Scientist: The binder covers a patch of strands and adjoining loops on a fibronectin type-III domain of the Drosophila melanogaster insulin-like receptor.

The target sequence is: LKVDLEHANNTESPVRVRWTPPVDPNGEIVTYEVAYKLQKPDQVEEKKCIPAADFNQTAGYLIKLNEGLYSFRVRANSIAGYGDFTEVEHIKVEPP

The starting antibody Fv is: VH: QVQLVQSGAEVKKPGASVKVSCKAFGYTDDYYNIHWVRQAPGQGLEWVGWIDFPTGLTRYAQKFQGRVTMTRDTSISTAYMELSRLRSDDTAVYYCARTEQGSGGSIKMYWGQGTMVTVSS VL: DIQMTQSPSSVSASVGDRVTIACQASQSINKYLNWYQQRPGKAPQLLIYKASNLASGVPSRFSGSGSGTDFTLTINSLQPEDFATYYCQQLYKIPLTFGGGTKLEIK

The predicted pose of the binder on its target:
């Protein structure tokens, strides 16, 4: 499973998150979890649950973010449990 | 060490419902799944369904769809399985099984002790 | 539903023997197959996941192989604690069906 981040041409959803399914899951994939965190002190990691039925590898997932530097990681949740997160990737969201 | 403790044996009449609990001890991370598996006396294992503990998302075997409800209470680390409109052929030991993936995709699995549910008139 | 057929339904063997147990799926399940051991009166325990990977704490005398539809559990040099019932389970598609079990008895 590998995550790619790109700037989206959308001021409300400035980041597009794409990922590939894991090569070797332990069973049927049910959801993906997109975890992201604003890189400032005392910030909490936010998590979005994306049903596998809604997964579109080409279109990706558009996410609403304020300005700042964010870290992202993604994991699959299969019928056998949660897999490893991707390596952390970063993206800076510029002011409008 | 994670330990799962299930509620005690139940005796029910046909048409009633039963709710089995499965409480986890010794772990605080909620990122795991619970499978429910049953075994009629002298018979093999049968998968009933699954619940994702953090989100409450469920998947049921079609044969139980409409009669089974799986829930959880994250504040007390407890999963539940409720089976309604009981029939004599629902007589079985009901197990909960917690699954986790470790580093590198390894699987850890913890089983409750089982709950005997007897359905008789 | 994917049917899982185990054979034999029972086998008698002696301590030190090598035993193989077969599991066949009614359609390809890739390698998404678990093996379980169940001792009398106890809950099942995971032995093998993804057809060939030993679960934590499982002795190396257990091994699994296969992909697609045909899978094998092998126990080399049986020990007294290995006399139990063994189940395969596919994790490819809901419902996550089990095989009928293989009872391994002392000869």
């Amino acid at each position: 499973l590998k995550v790619d981040l790109e700037h989206a041409n959308n001021t409300e959803s400035p980041v597009r998150v794409r990922w590939t399914p894991p090569v070797d899951p332990n069973g049927e994939i049910v959801t993906y979890e997109v975890a992201y965190k604003l890189q400032k002190p005392d910030q909490v990691e936010e998590k979005k649950c994306i049903p596998a039925a809604d997964f579109n590898q080409t279109a990706g997932y558009l996410i609403k973010l304020n300005e700042g530097l964010y870290s992202f990681r993604v994991r699959a949740n299969s019928i056998a449990g949660y897999g490893d997160f991707t390596e952390v990737e970063h993206i800076k969201v510029e002011p409008p | 060490q994670v330990q799962l403790v299930q509620s005690g044996a139940e005796v029910k009449k046909p048409g009633a419902s039963v709710k089995v609990s499965c409480k986890a001890f010794g772990y605080t991370d909620d990122y795991y799944n619970i499978h429910w598996v049953r075994q009629a006396p002298g018979q093999g294992l049968e998968w009933v369904g699954w619940i994702d503990f953090p989100t409450g998302l469920t998947r049921y075997a079609q044969k139980f769809q409409g009669r089974v409800t799986m829930t959880r209470d994250t504040s007390i680390s407890t999963a539940y399985m409720e089976l309604s409109r009981l029939r004599s052929d629902d007589t079985a030991v009901y197990y909960c099984a917690r699954t986790e993936q470790g580093s590198g995709g390894s699987i850890k699995m913890y089983w409750g002790q089982g709950t005997m549910v007897t359905v008789s008139s | 539903d994917i049917q899982m057929t185990q054979s034999p339904s029972s086998v008698s063997a002696s301590v030190g023997d090598r035993v193989t147990i077969a599991c066949q799926a009614s359609q390809s399940i890739n390698k998404y197959l678990n093996w379980y051991q169940q001792r009398p009166g106890k809950a099942p325990q995971l032995l093998i996941y993804k057809a060939s990977n030993l679960a934590s704490g499982v002795p190396s005398r257990f091994s699994g192989s296969g992909s697609g539809t045909d899978f094998t559990l092998t126990i080399n040099s049986l020990q007294p604690e290995d006399f139990a019932t063994y189940y395969c389970q596919q994790l490819y598609k809901i419902p996550l069906t089990f095989g009928g079990g293989t009872k391994l008895e002392i000869k």

How do they meet?

Colleague: The structures and binding effects, however plausible, are all computed rather than measured. HC and LC mark the binder's heavy and light chains, each numbered sequentially. Both surround target Ile79, with HC extending toward target Arg75 and Tyr82, and LC covering the loop around target Asn26. Each step alters the parent sequence, meaning the best design so far.

Scientist: Up, down, or flat: binding after HC Tyr31Asp and HC Thr55Ser?

Colleague: Up, by prediction, so both swaps enter the parent sequence. In CDR-H1, the tyrosine hydrogen-bonds to target Lys47, whereas aspartate forms salt bridges with target Lys47 and Arg75. That pairing plausibly outweighs repulsion from nearby target Glu33. In CDR-H2, serine preserves threonine's contact with target Cys49.

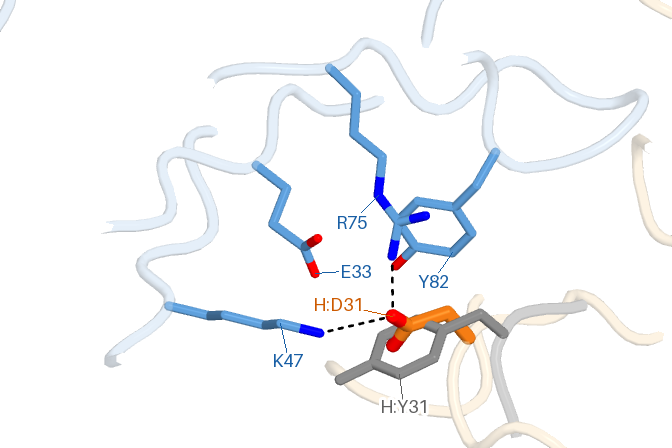
HC Tyr31Asp, with the old side chain gray, the new one orange, and target Glu33, Lys47, Arg75 and Tyr82 blue. Throughout, dashed lines are the polar contacts of just the one model drawn; the description keeps to bonds found in a majority of the models.

Scientist: If LC Tyr32Ser and LC Tyr92Arg were adopted, would they be worth keeping?

Colleague: Yes, predicted binding improves, and both carry forward. In CDR-L1, serine gives up tyrosine's hydrogen bond to target Asp24 and makes one to target Asn26, so a small polar group may suit this loop. The CDR-L3 arginine only grazes the target, like its predecessor. Their separate contributions are unknown.

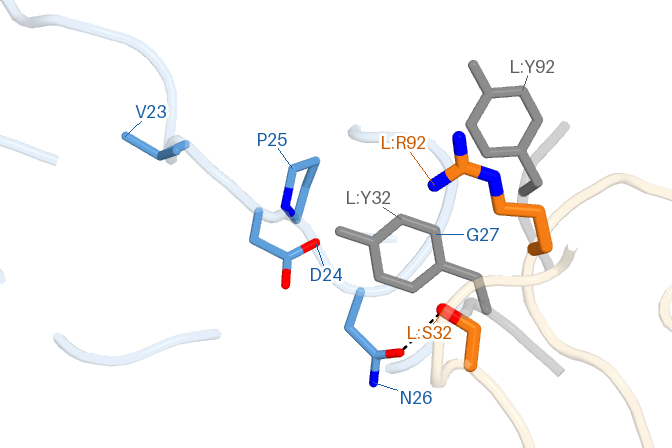
LC Tyr32Ser and LC Tyr92Arg beside the target stretch from Val23 to Gly27.

Scientist: Would you expect HC Arg59Ile and LC Ser32Glu to loosen the binder's hold?

Colleague: Yes, the modelled hold loosens, so the parent sequence stands. Isoleucine in CDR-H2 touches target Val30 but forfeits arginine's salt bridge to target Glu28. Glutamate meets target Gly27 and loses serine's bond to target Asn26. Either lost polar link could matter.

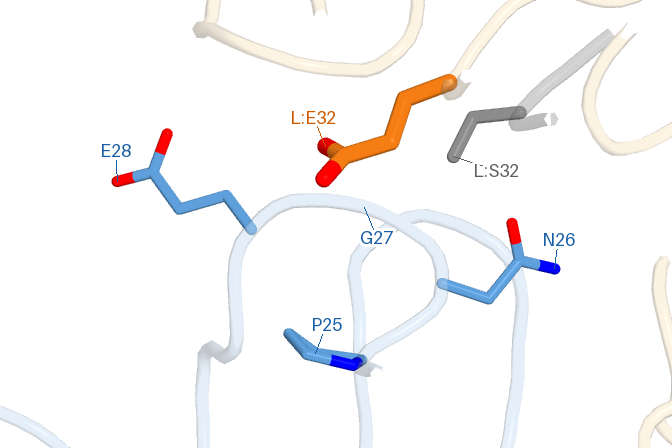
LC Ser32Glu near target Pro25, Asn26, Gly27 and Glu28.

Scientist: Predict the consequence of HC Asn33Phe and LC Arg92Tyr for target engagement.

Colleague: Probably no real change in computed engagement, and neither is kept. Phenylalanine trades a hydrogen bond to target Asn77 for contact with target Ile79, Gly81 and Tyr82, while the tyrosine bonds backbone to backbone with target Glu28. HC Trp50 and HC Asp52 also lose hydrogen bonds, so gains and losses may cancel.

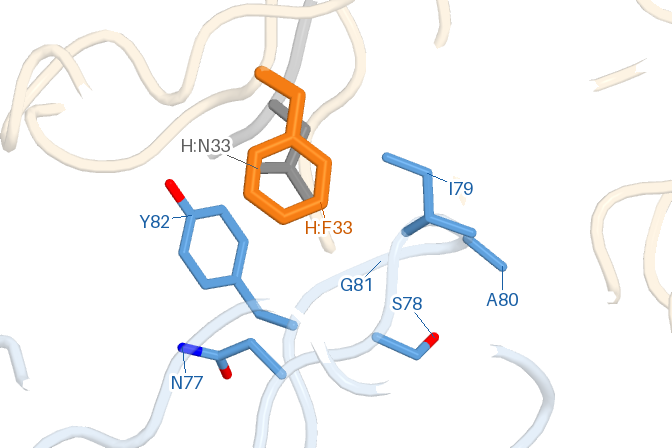
HC Asn33Phe beside the target stretch from Asn77 to Tyr82.

Scientist: After HC Asn33Ser, HC Asp52Leu and LC Lys50Ile, is binding up, down, or flat?

Colleague: Far down in the prediction. Both HC positions lose their hydrogen bonds to target Asn77, and leucine cannot reproduce aspartate's bond to target Tyr82. The CDR-L2 isoleucine touches target Asn26 as lysine does, making the broken HC network the likelier cause.

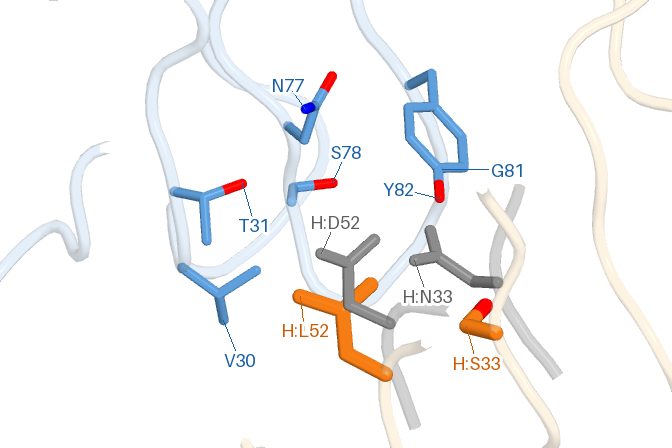
HC Asp52Leu and HC Asn33Ser near target Thr31, Asn77 and Tyr82.

Scientist: Would HC Pro54Asp, HC Ile107Leu and LC Ile94Phe be worth adopting?

Colleague: No, predicted binding declines. Leucine settles against target Ala80, and phenylalanine reaches beyond target Ile79 to Glu28 and Val30. However, the new aspartate sits near target Glu33, and HC Asp31 loses its bridge to target Lys47. The electrostatic cost may exceed the benefit of extra packing.

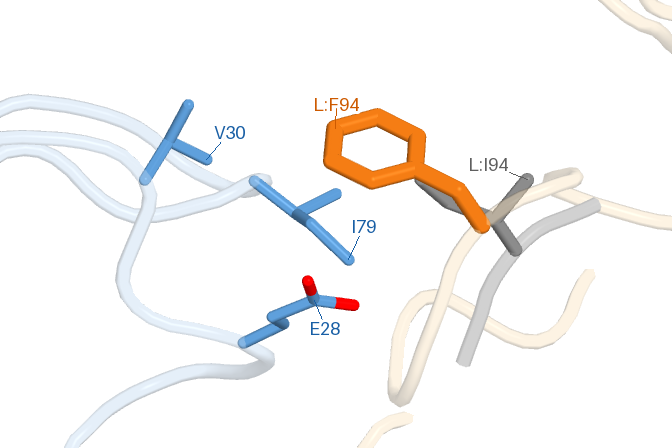
LC Ile94Phe with target Glu28, Val30 and Ile79.

Scientist: Do you expect HC Asp31Tyr, HC Leu57Ile and LC Ser32Tyr to loosen the hold?

Colleague: Yes, it is predicted to loosen. The restored tyrosines still touch the target, but without the salt bridges to its Lys47 and Arg75 or the hydrogen bond to its Asn26. Isoleucine keeps contact with target Pro51 and adds Val30, apparently too little to compensate.

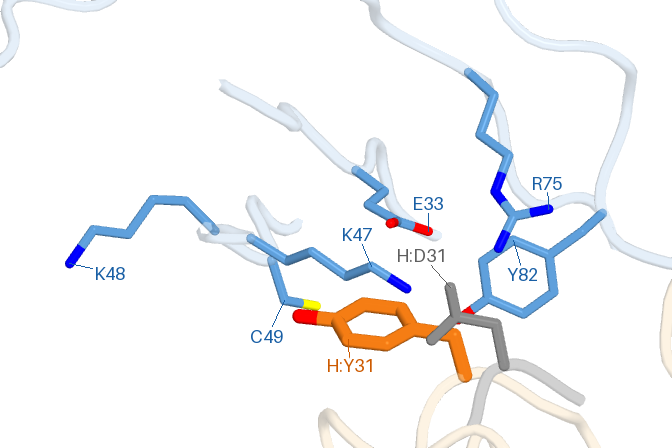
HC Asp31Tyr among target Glu33, Lys47, Cys49, Arg75 and Tyr82.

Scientist: What do you predict for engagement with HC Asp29Phe, HC Asp31Tyr and LC Arg92His?

Colleague: Much weaker engagement is expected. Tyrosine again removes the salt bridges, though it hydrogen-bonds to target Lys47, and HC Gln101 loses its bond to target Arg75. HC position 29 has no lasting target contact either way, and LC position 92 remains peripheral, so the contacts don't fully explain the size of the drop.

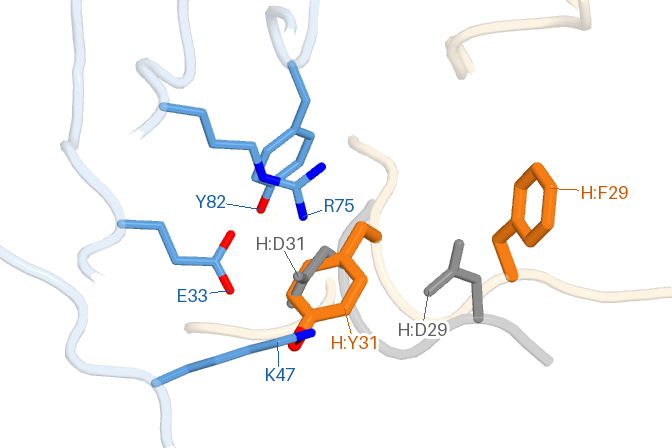
HC Asp31Tyr and HC Asp29Phe, shown with target Glu33, Lys47, Arg75 and Tyr82.

Scientist: Up, down, or flat with HC Asn33Lys and HC Trp50Val?

Colleague: Sharply down, as modelled. Lysine retains the hydrogen bond to target Asn77. Tryptophan in CDR-H2 spans target Val30 and Ile79 and bonds to the latter's backbone, whereas valine merely touches Ile79. Losing that broad ring may be costly, though fitting in a charged lysine could be too.

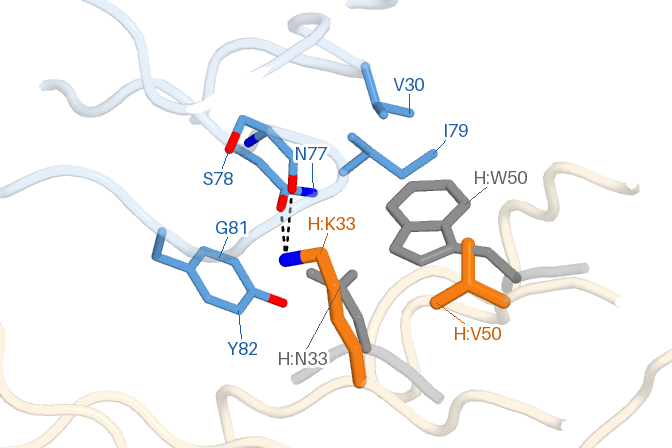
HC Asn33Lys and HC Trp50Val near target Val30, Asn77, Ser78 and Ile79.

Scientist: If LC Ser32Trp and LC Arg92Lys went in, would they be worth keeping?

Colleague: No, computed binding declines. Tryptophan rests against target Pro25 instead of bonding to Asn26, again suggesting that this loop prefers serine. The new lysine only brushes target Glu28, and an added salt bridge between LC Lys50 and target Asp24 doesn't rescue the step.

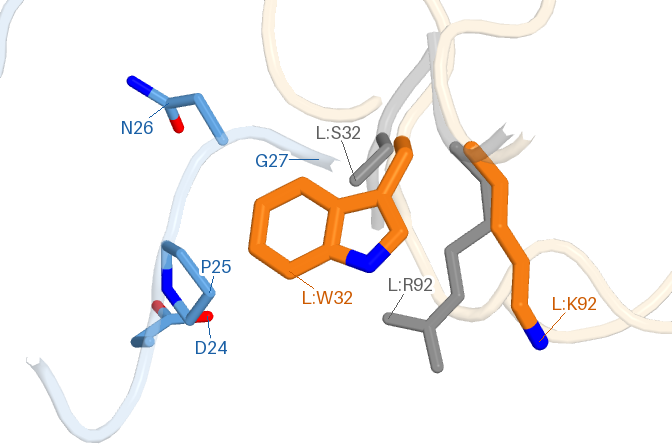
LC Ser32Trp and LC Arg92Lys beside target Asp24, Pro25, Asn26 and Gly27.

Scientist: Would HC Gln101Asp and LC Leu96His loosen the hold?

Colleague: Yes, the predicted hold loosens greatly. In CDR-H3, glutamine hydrogen-bonds to target Arg75, Asp84 and the Gly83 backbone, while the shorter aspartate finds no stable partner. Histidine keeps leucine's contact with target Ile79, but a polar ring may suit that hydrocarbon side chain poorly.

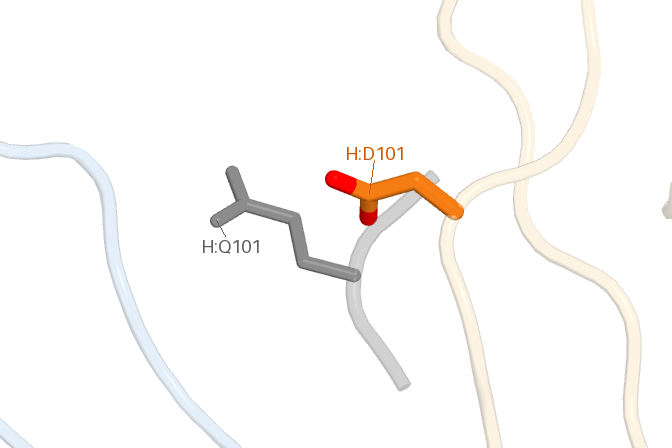
HC Gln101Asp, with the old binder laid onto the new pose and no target residue close enough to draw.

Scientist: Predict the effect of HC Asp31Ser, HC Asp52Ile and HC Arg59Phe on engagement.

Colleague: Far weaker engagement is predicted. Serine loses the salt bridges to target Lys47 and Arg75, isoleucine the hydrogen bonds to target Asn77 and Tyr82, and phenylalanine the bridge to target Glu28. HC Asp30 picks up target Lys47, but this and new packing on target Thr31 and Val30 seem inadequate replacements.

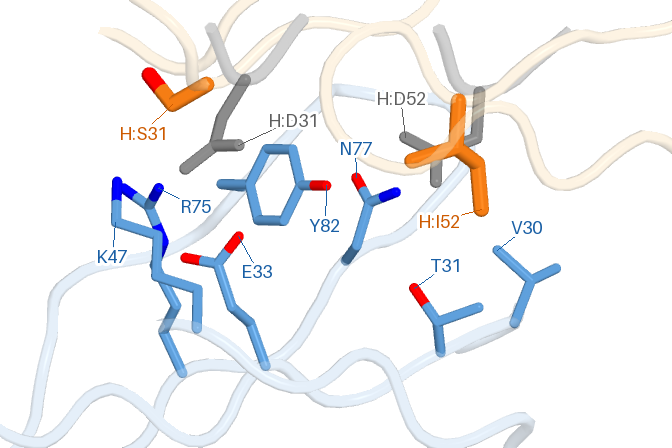
HC Asp31Ser and HC Asp52Ile with target Thr31, Lys47, Arg75, Asn77 and Tyr82.

Scientist: Up, down, or flat after HC Tyr32Val, HC Ser55Gly and LC Ile94Leu?

Colleague: Steeply down, by prediction. Glycine loses serine's contact with target Cys49, but valine skims target Tyr82 as tyrosine does, and leucine still meets target Ile79. Even with HC Leu57 and HC Gln101 each losing a contact, these modest changes don't readily explain so large a fall.

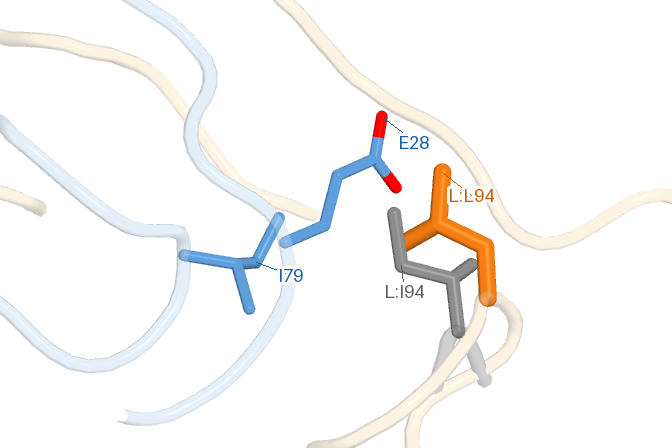
LC Ile94Leu beside target Glu28 and Ile79.

Scientist: Would HC Leu57Ile, HC Gln101Arg and LC Leu96Ile be worth keeping?

Colleague: Yes, predicted binding improves, and all three join the parent sequence. Arginine lies along target Tyr82, Gly83 and Asp84, bonding to the Tyr82 backbone and forming a salt bridge with Asp84. Its length and charge seem well matched, although no swap is isolated. HC Ile57 adds contact with target Thr31, and LC Ile96 stays against target Ile79. Elsewhere, HC Asp30 gains a bridge to target Arg75, while HC Arg59 loses its own to target Glu28.

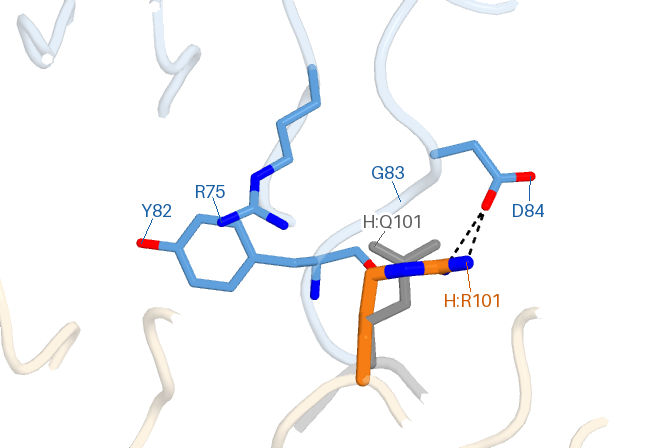
HC Gln101Arg with target Arg75, Tyr82, Gly83 and Asp84.

Scientist: Would you expect HC Arg101Asp and LC Ser32Tyr to loosen the hold?

Colleague: Yes, the computed hold is far looser. Aspartate abandons target Tyr82, Gly83 and Asp84 and pairs with target Arg75, which loses its bridge to HC Asp30. Tyrosine bonds to the target Pro25 backbone instead of Asn26. Both steps with aspartate at HC position 101 fare badly, suggesting that a short acid fits poorly there.

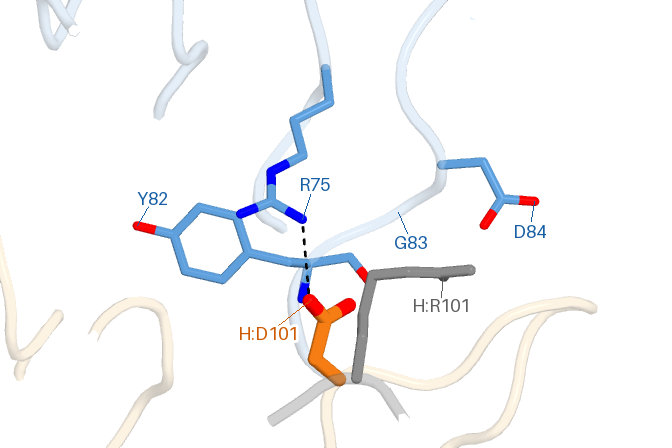
HC Arg101Asp with target Arg75, Tyr82, Gly83 and Asp84.

Scientist: What do you predict for engagement with HC Ser55Met and LC Leu91Trp?

Colleague: Much weaker engagement, as modelled. Both larger side chains keep the old contacts, with methionine adding target Glu33 and tryptophan adding target Asn26 and Gly27. Yet HC Asp30 loses its bridge to target Arg75, and HC Asp31 its bridge to target Lys47. The bulk may shift the binder out of alignment.

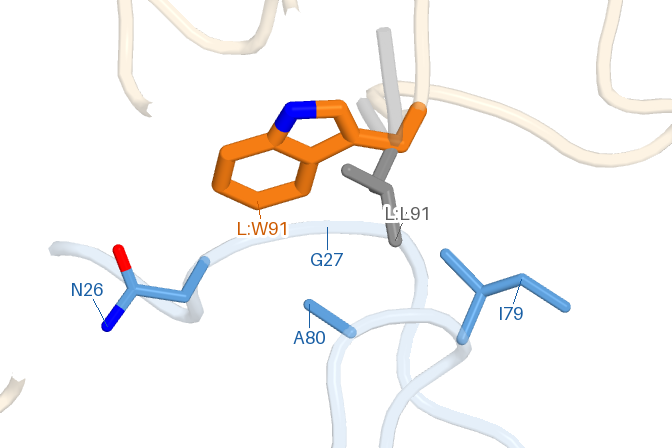
LC Leu91Trp among target Asn26, Gly27, Ile79 and Ala80.

Scientist: Up, down, or flat with HC Asp30Phe, HC Ile57Val and HC Thr99Gly?

Colleague: Down in the prediction. Phenylalanine gives up the salt bridge to target Arg75, valine keeps target Thr31 but no longer reaches Pro51, and glycine loses a faint contact with target Gly81. Any of these losses could contribute.

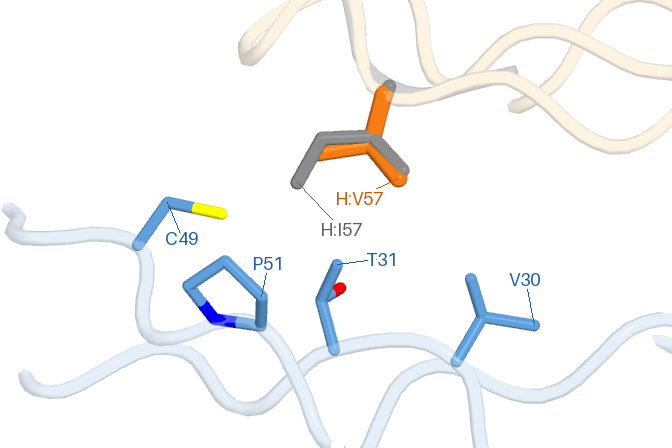
HC Ile57Val near target Val30, Thr31, Cys49 and Pro51.

Scientist: Which design is best overall?

Colleague: The one carrying HC Tyr31Asp, Thr55Ser, Leu57Ile and Gln101Arg, with LC Tyr32Ser, Tyr92Arg and Leu96Ile. Its predicted binding is far better than the starting design's, and its interface is modelled with confidence.

Its sequence is: VH: QVQLVQSGAEVKKPGASVKVSCKAFGYTDDDYNIHWVRQAPGQGLEWVGWIDFPSGITRYAQKFQGRVTMTRDTSISTAYMELSRLRSDDTAVYYCARTERGSGGSIKMYWGQGTMVTVSS VL: DIQMTQSPSSVSASVGDRVTIACQASQSINKSLNWYQQRPGKAPQLLIYKASNLASGVPSRFSGSGSGTDFTLTINSLQPEDFATYYCQQLRKIPITFGGGTKLEIK

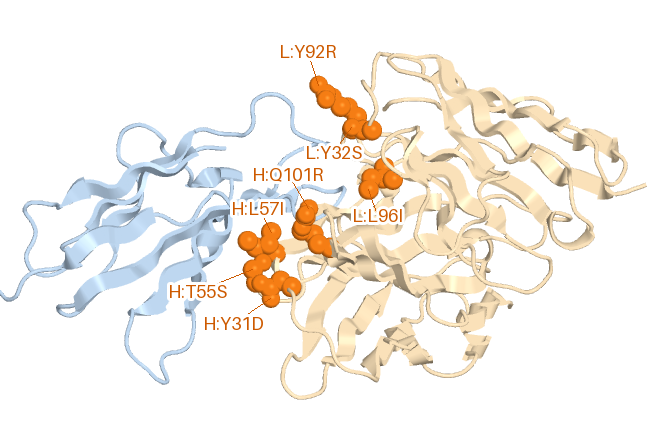
The whole final complex, with the target pale blue, the binder pale orange, and side chains that differ from the start as orange spheres.

Scientist: What does this target want from a binder?

Colleague: The swaps come in groups, so single-position lessons are inferences. The predictions favor complementary charges: aspartates at HC positions 30 and 31 facing target Arg75 and Lys47, and arginine at HC position 101 reaching target Asp84. They favor hydrophobic cover for target Ile79 from HC Trp50, LC Ile94 and LC Ile96, with HC Ile57 against target Thr31 and Pro51. Around that core, they prefer compact hydrogen-bonding groups: HC Asp52 for target Asn77 and Tyr82, supported by HC Asn33, and LC Ser32 for target Asn26.

They disfavor aspartate at HC positions 54 and 101, hydrophobic replacements for HC Asp52, shrinking HC Trp50, and large rings at LC positions 32 and 91. Extra packing generally fails to improve predicted binding when it costs the salt bridges and hydrogen bonds around it.